An aspartate with a binder arginine reaching across to meet it marks this site on LiaR, a transcriptional regulatory protein from Chloroflexota. The aspartate belongs to a strand, while the rest of the site is made of loops and helices. An 81-residue minibinder lays its second and third helices against this surface.

Target sequence: MLKLFLVDDSVYIRQRLTRMLAQLKDVEIVGQASEASQATQAILHLKPDVVILDIGLTGEGTGINVLQNVKQKNSTPVVIVLTNYPDQAYQRKCLAAGADFFFDKSTQFERVVPVIEQMLKKKKHRKNSIGNSRSKRTSAYRTKLHYES

Starting binder: SKEEAMRKLRRVIRGLKKAIKKVRYKGSKRRLKVFLKLVQRSLRMIQNGELTEEEAEDDALFLELLHVKIMEYANMVDANA

Structure prediction before any mutation:
Amino acid sequence: MLKLFLVDDSVYIRQRLTRMLAQLKDVEIVGQASEASQATQAILHLKPDVVILDIGLTGEGTGINVLQNVKQKNSTPVVIVLTNYPDQAYQRKCLAAGADFFFDKSTQFERVVPVIEQMLKKKKHRKNSIGNSRSKRTSAYRTKLHYES
Amino acid sequence: SKEEAMRKLRRVIRGLKKAIKKVRYKGSKRRLKVFLKLVQRSLRMIQNGELTEEEAEDDALFLELLHVKIMEYANMVDANA
């Protein structure tokens, strides 16, 4: 069961993500947050496998702060940044802070699904289903989805 | 209703077509064009009966929200140019 956490200040975005991800087997959304400090606390407590993070959060703290705080530990989630602000400088900051993926919410929203699917395949191969592995173990890291200007 | 959803999407499409002509930054034009295709795809799916009423209403709200956000960013980039 892959544990996911959603961070976005829009209920409509969180509902859309939930419905899109509900089509995947062996995925559980263990929590959601609309603010950075709440997100950080919940993520550190729940220890999800994946965080889908909007960096354009309002309120105290920023989405980059969430990213920085959760990536400071030894065992950290995969962080998929999903943003309305696909500025190249912003992307560089997120990647330097440890983001694993950076997607444009307006043009690449559905790209979250292939990343999760690849992580599910990786989990099944680690389960040692027979000993003849032919899948790429880290293809999500090699297939880069970059915002293009 | 599906009719409401389609009206919203047609409004978004009209707004995007106007914005593509007016924004100055080439990267914003490309983003708007990609997003326009995604909105047009959703409209076609509703017209073809490929979505339930709930799915159509959800798509329309989602794409309206993203329309607002993509325009905010495009306008910000042009203002800073």

Every structure and outcome here comes from computation, and nothing is measured. Each mutant is compared with the working design, the best binder so far.

## Glu55 to Gln

The binder's Glu55, on helix 3, makes no lasting contact with the target. After changing glutamate 55 to glutamine, how well does it bind?

Prediction: Probably better than before. Gln55 has no regular target partner either, so contacts do not explain the gain. The replacement joins the working design.

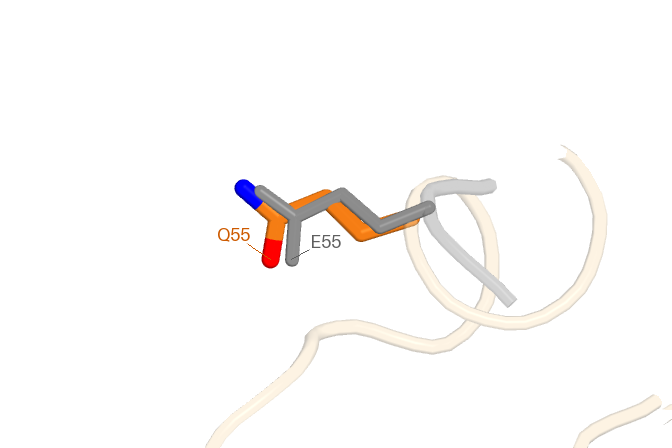
Glutamate 55 (gray) to glutamine (orange), with no target residue (blue in other close-ups) near enough to draw. In every panel, a dashed line is a polar contact in that particular model; the text goes by what most predictions agree on, which may be fewer bonds.

## Arg31 to Lys

Arg31, on binder helix 2, forms a salt bridge with the target's Asp104 and rests against its Pro86. Does arginine 31 to lysine weaken or strengthen binding?

Prediction: It weakens binding sharply, and no reliable complex emerges. Lysine keeps the positive charge, so arginine's longer reach and flat, hydrogen-bonding tip probably matter.

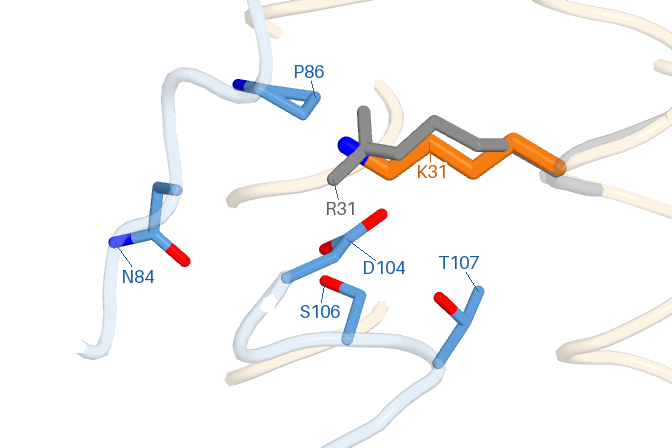
Arginine 31 to lysine, overlaid on the earlier pose near target Pro86 and Asp104.

## Val34 to Tyr

Val34, on binder helix 2, sits against the target's Thr107. Does the valine 34 to tyrosine mutant outperform the working design?

Prediction: No, it falls far short. Its position on the target becomes uncertain, perhaps because a large ring cannot fit where compact valine meets the loop.

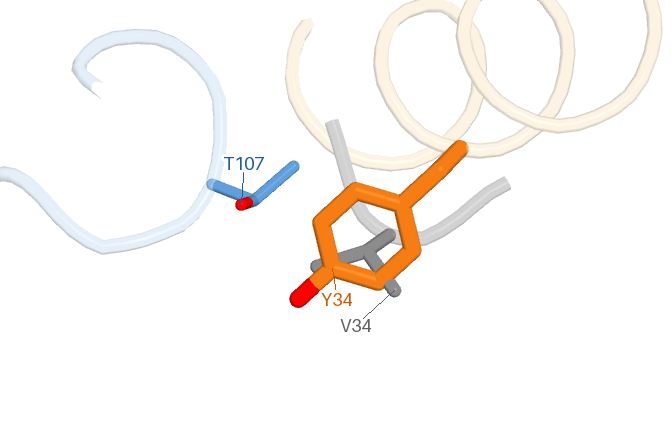
Valine 34 to tyrosine, beside target Thr107.

## Ile70 to Tyr

From helix 3, the binder's Ile70 touches Ser106 in that same target loop. How well does the binder do after isoleucine 70 to tyrosine?

Prediction: Probably much less well, with no convincing bound arrangement. Tyrosine's bulk may push the helix away from the loop.

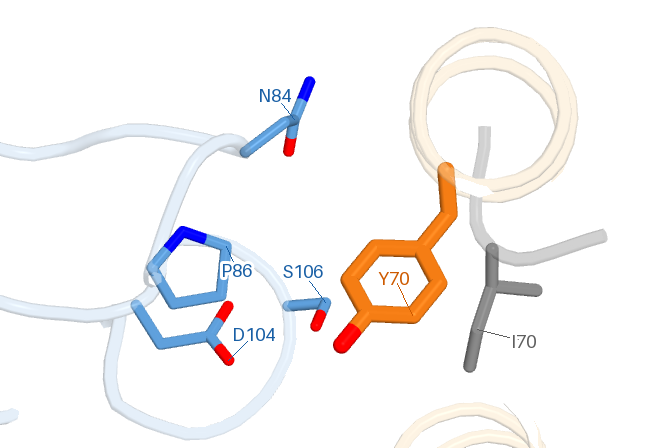
Isoleucine 70 to tyrosine, with target Asn84, Pro86, Asp104 and Ser106.

## Phe62 to Asn

Phe62, on binder helix 3, nestles among the target's Ile13, Arg16 and Phe109. Does phenylalanine 62 to asparagine loosen or tighten binding?

Prediction: It loosens binding greatly, and the binder cannot be placed reliably. A small polar amide is probably a poor substitute for a ring covering this largely greasy patch.

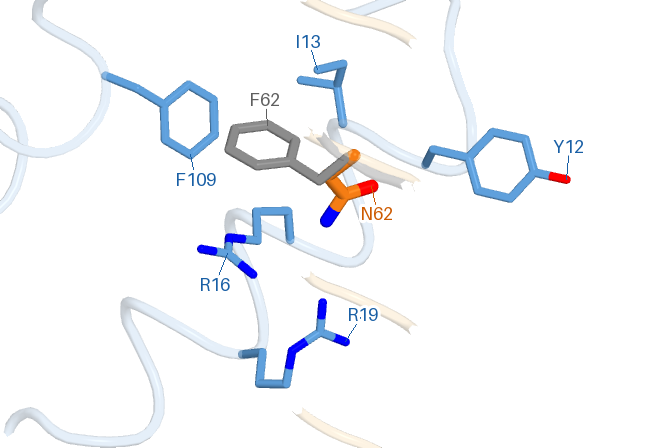
Phenylalanine 62 to asparagine, overlaid on the earlier pose near target Ile13, Arg16 and Phe109.

## Asp58 to Tyr

Asp58, on binder helix 3, lies against the target's Arg19 in a salt bridge. Is it fair to say that aspartate 58 to tyrosine improves on the working design?

Prediction: No, it does far worse, leaving the shape of the complex in doubt. Tyrosine removes the charge that complements Arg19 and adds bulk, and either could be responsible.

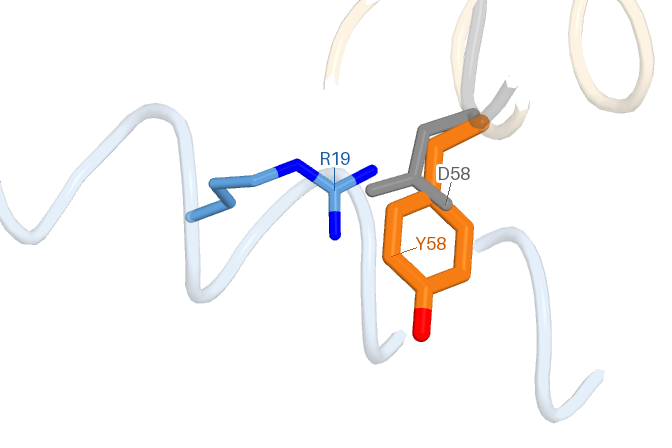
Aspartate 58 to tyrosine, overlaid on the earlier pose beside target Arg19.

## Asp59 to Ser

Next door, the binder's Asp59 pairs its charge with the target's Arg16. After aspartate 59 to serine, how good is binding?

Prediction: Probably much poorer, and no dependable placement appears. Serine is neutral and may also be too short to hydrogen-bond with Arg16.

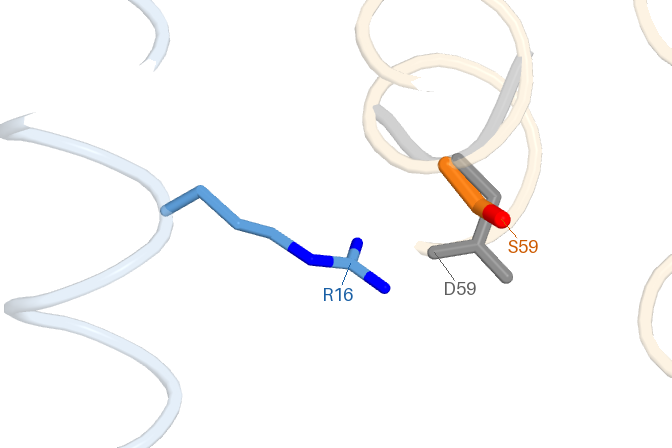
Aspartate 59 to serine, overlaid on the earlier pose beside target Arg16.

## Tyr73 to Leu

Farther along helix 3, the binder's Tyr73 leans on the target's Tyr85 and Pro86. Does tyrosine 73 to leucine weaken or strengthen binding?

Prediction: It weakens binding severely, with no clear bound geometry. Aromatic rings sit well against proline and other rings, and leucine, though hydrophobic, probably cannot stand in for that flat face.

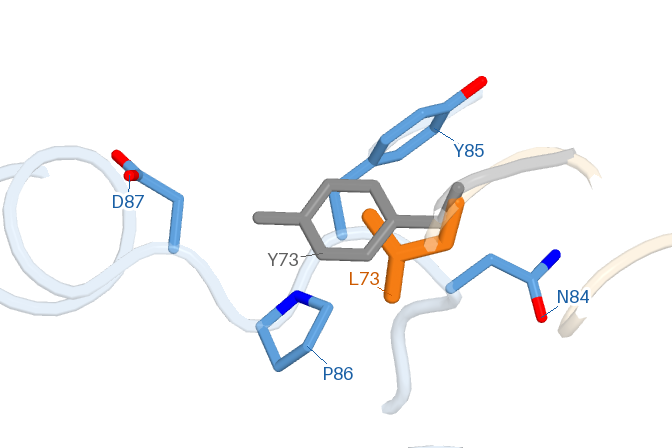
Tyrosine 73 to leucine, overlaid on the earlier pose near target Tyr85 and Pro86.

## Tyr73 to Arg

The working design still holds Tyr73 against the target's Tyr85 and Pro86. Does the tyrosine 73 to arginine mutant outperform it?

Prediction: No, it trails far behind and finds no trustworthy fit. Since neither leucine nor a long, charged side chain serves, this loop seems to prefer the ring.

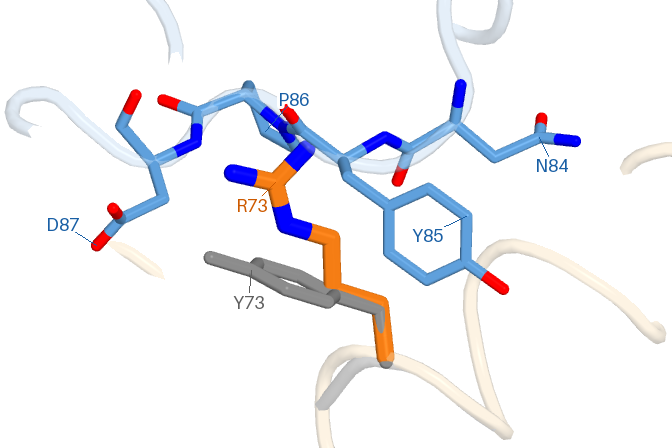
Tyrosine 73 to arginine, overlaid on the earlier pose near target Tyr85, Pro86 and Asp87.

## Leu63 to Phe

Leu63, on binder helix 3, has no consistent contact with the target. After leucine 63 to phenylalanine, how well does the design bind?

Prediction: Probably better than before. Phe63 gains no steady partner itself, but the binder's Asp58 picks up a salt bridge to the target's Arg16. The larger side chain may help indirectly, by adjusting how the helix sits. The working design now carries Gln55 and Phe63.

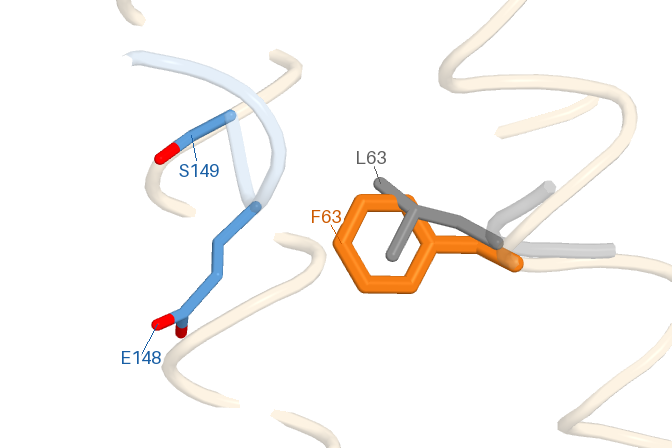
Leucine 63 to phenylalanine, with target Glu148 and Ser149.

## Phe35 to Ser

Phe35, on binder helix 2, presses against the target's Ser106. Does phenylalanine 35 to serine make binding weaker or stronger?

Prediction: Much weaker. Ser35 only grazes the target's Ser106 and Thr107. Losing the ring probably leaves a gap against the loop.

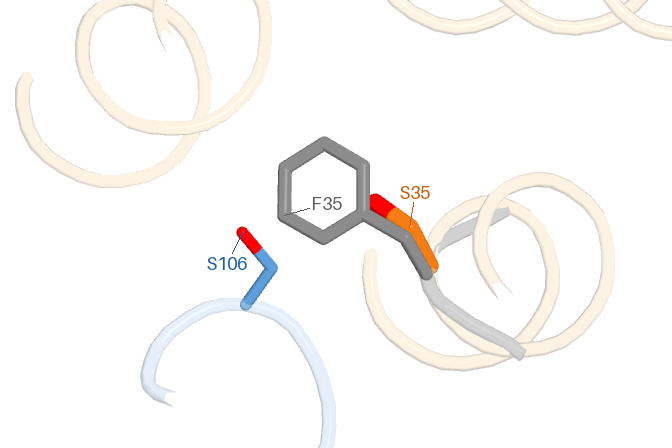
Phenylalanine 35 to serine beside target Ser106, with the earlier binder overlaid on the new pose.

## Arg41 to Thr

Arg41, on binder helix 2, makes a salt bridge with the target's Glu110. Does the arginine 41 to threonine mutant beat the working design?

Prediction: No, it underperforms by a wide margin, and where it would sit is unclear. Short, neutral threonine cannot keep the salt bridge, which is the likely cost.

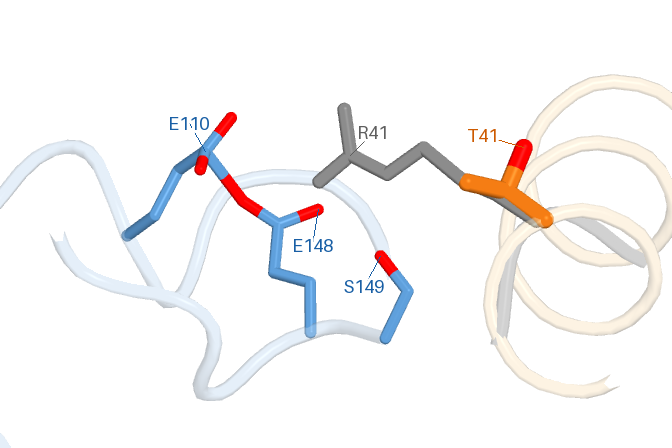
Arginine 41 to threonine, overlaid on the earlier pose near target Glu110, Glu148 and Ser149.

## Met45 to His

A turn along helix 2, the binder's Met45 has no stable target contact. How does binding fare after methionine 45 to histidine?

Prediction: Probably about as well as before. His45 also forms no lasting contact, which may be why it matters little. The working design keeps methionine.

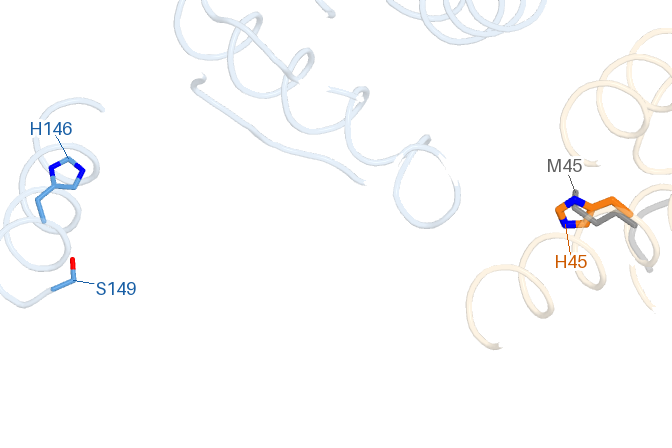
Methionine 45 to histidine, with target His146 and Ser149.

## Arg31 to Ile

In the current working design, Arg31 hydrogen-bonds to the backbone of the target's Asn84, besides touching Pro86 and pairing with Asp104. Does arginine 31 to isoleucine weaken or strengthen binding?

Prediction: It weakens binding greatly, and the complex is poorly defined. Isoleucine's side chain can supply neither the salt bridge nor the hydrogen bond. Together with the lysine mutant, this suggests a need for arginine's particular combination of shape and charge.

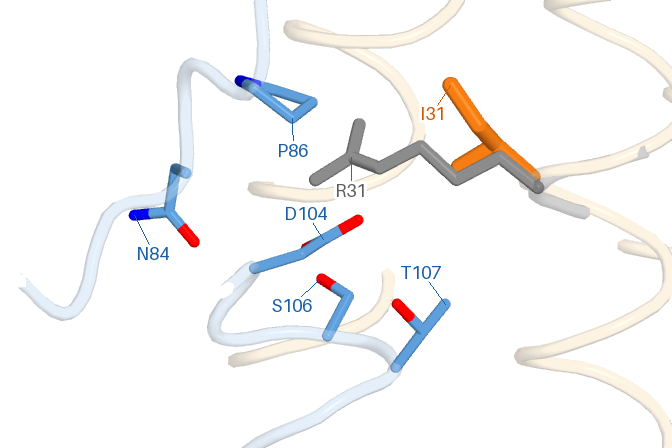
Arginine 31 to isoleucine, overlaid on the earlier pose near target Asn84, Pro86 and Asp104.

## Leu66 to Gln

Leu66, on binder helix 3, rests on the target's Lys105. Does the leucine 66 to glutamine mutant outperform the working design?

Prediction: Yes, it does. Gln66 keeps the contact with Lys105, lies against the target's Ser106, and hydrogen-bonds to both Asn84 and Ser106. Its amide probably satisfies polar groups that leucine cannot. Gln66 joins Gln55 and Phe63 in the working design.

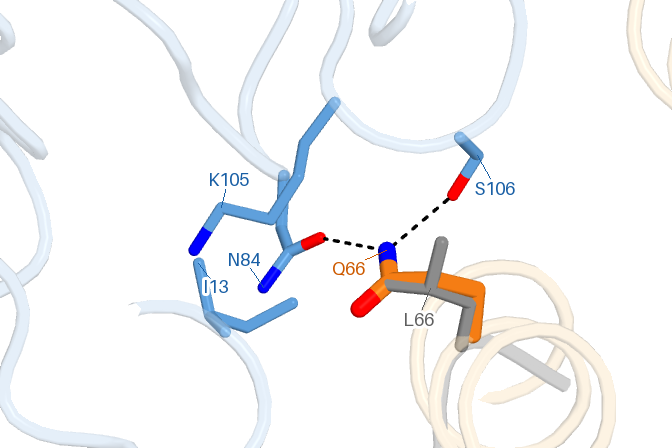
Leucine 66 to glutamine, among target Ile13, Asn84, Lys105 and Ser106.

## Asp59 to Asn

The binder's Asp59 still forms its salt bridge with the target's Arg16. After aspartate 59 to asparagine, how well does the design bind?

Prediction: Probably about the same. Asn59 hydrogen-bonds to Arg16, and the binder's Asp58 now touches the target's Tyr12. Reaching Arg16 with a polar group may matter more than charge, although the serine mutant comes from an earlier working design, so the comparison is imperfect. Asp59 stays.

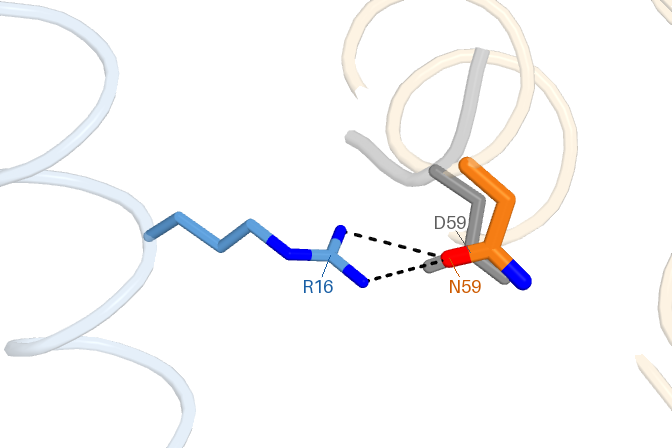
Aspartate 59 to asparagine, beside target Arg16.

## Gln66 to Thr

The binder's Gln66 hydrogen-bonds to the target's Asn84 and Ser106 while lying along Lys105 and Ser106. Does glutamine 66 to threonine weaken or strengthen binding?

Prediction: It weakens binding. Thr66 touches only Ser106 and loses the hydrogen bonds. That target serine gains a hydrogen bond from the binder's Arg31 and a contact with its Ile70, apparently too little to compensate. Threonine is polar but probably too short to span the loops, and Gln66 stays.

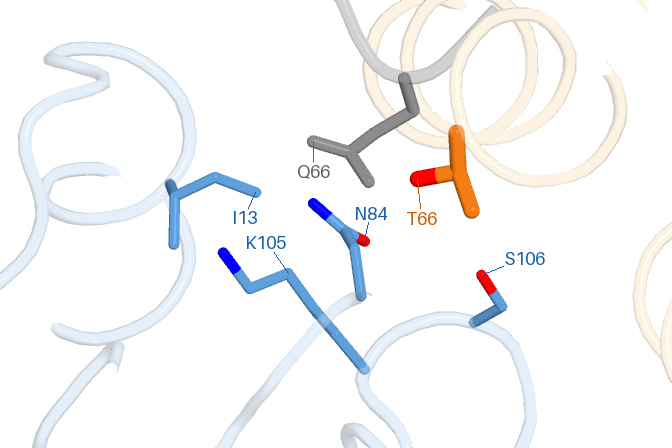
Glutamine 66 to threonine, among target Ile13, Asn84, Lys105 and Ser106.

## What LiaR wants from a binder

The best design combines glutamate 55 to glutamine, leucine 63 to phenylalanine and leucine 66 to glutamine. It is predicted to bind far better than the start, with a confidently modelled interface.

Final binder: SKEEAMRKLRRVIRGLKKAIKKVRYKGSKRRLKVFLKLVQRSLRMIQNGELTEEQAEDDALFFELQHVKIMEYANMVDANA

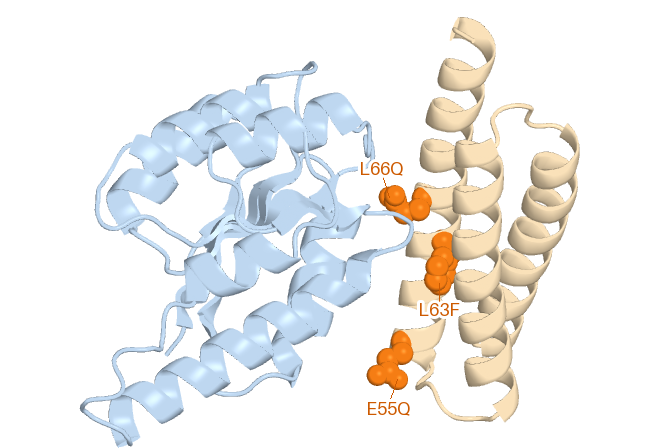
The final complex, with the target pale blue, the binder pale orange, and its changed side chains Gln55, Phe63 and Gln66 as orange spheres.

On binder helix 2, the predictions favor arginine at 31, facing the target's Asp104 and Asn84 backbone, and at 41, facing its Glu110. Between them, a compact Val34 and a large Phe35 suit the target loop carrying Ser106 and Thr107.

On binder helix 3, they favor aromatic rings at 62, against the target's Ile13, Arg16 and Phe109, and at 73, against its Tyr85 and Pro86. The target's Arg16 and Arg19 are met by aspartate at 58 and aspartate or asparagine at 59, and the binder's Glu54 also pairs with Arg19 in the final model. Position 66 does best with glutamine, polar and long enough to link the target's Asn84 and Ser106. The binder's Gln55 and Phe63 are favored too, without steady target contacts of their own.

The predictions argue against trading away the interface arginines or rings, putting bulky tyrosine at 34, 58 or 70, and shortening the polar side chains at 59 and 66.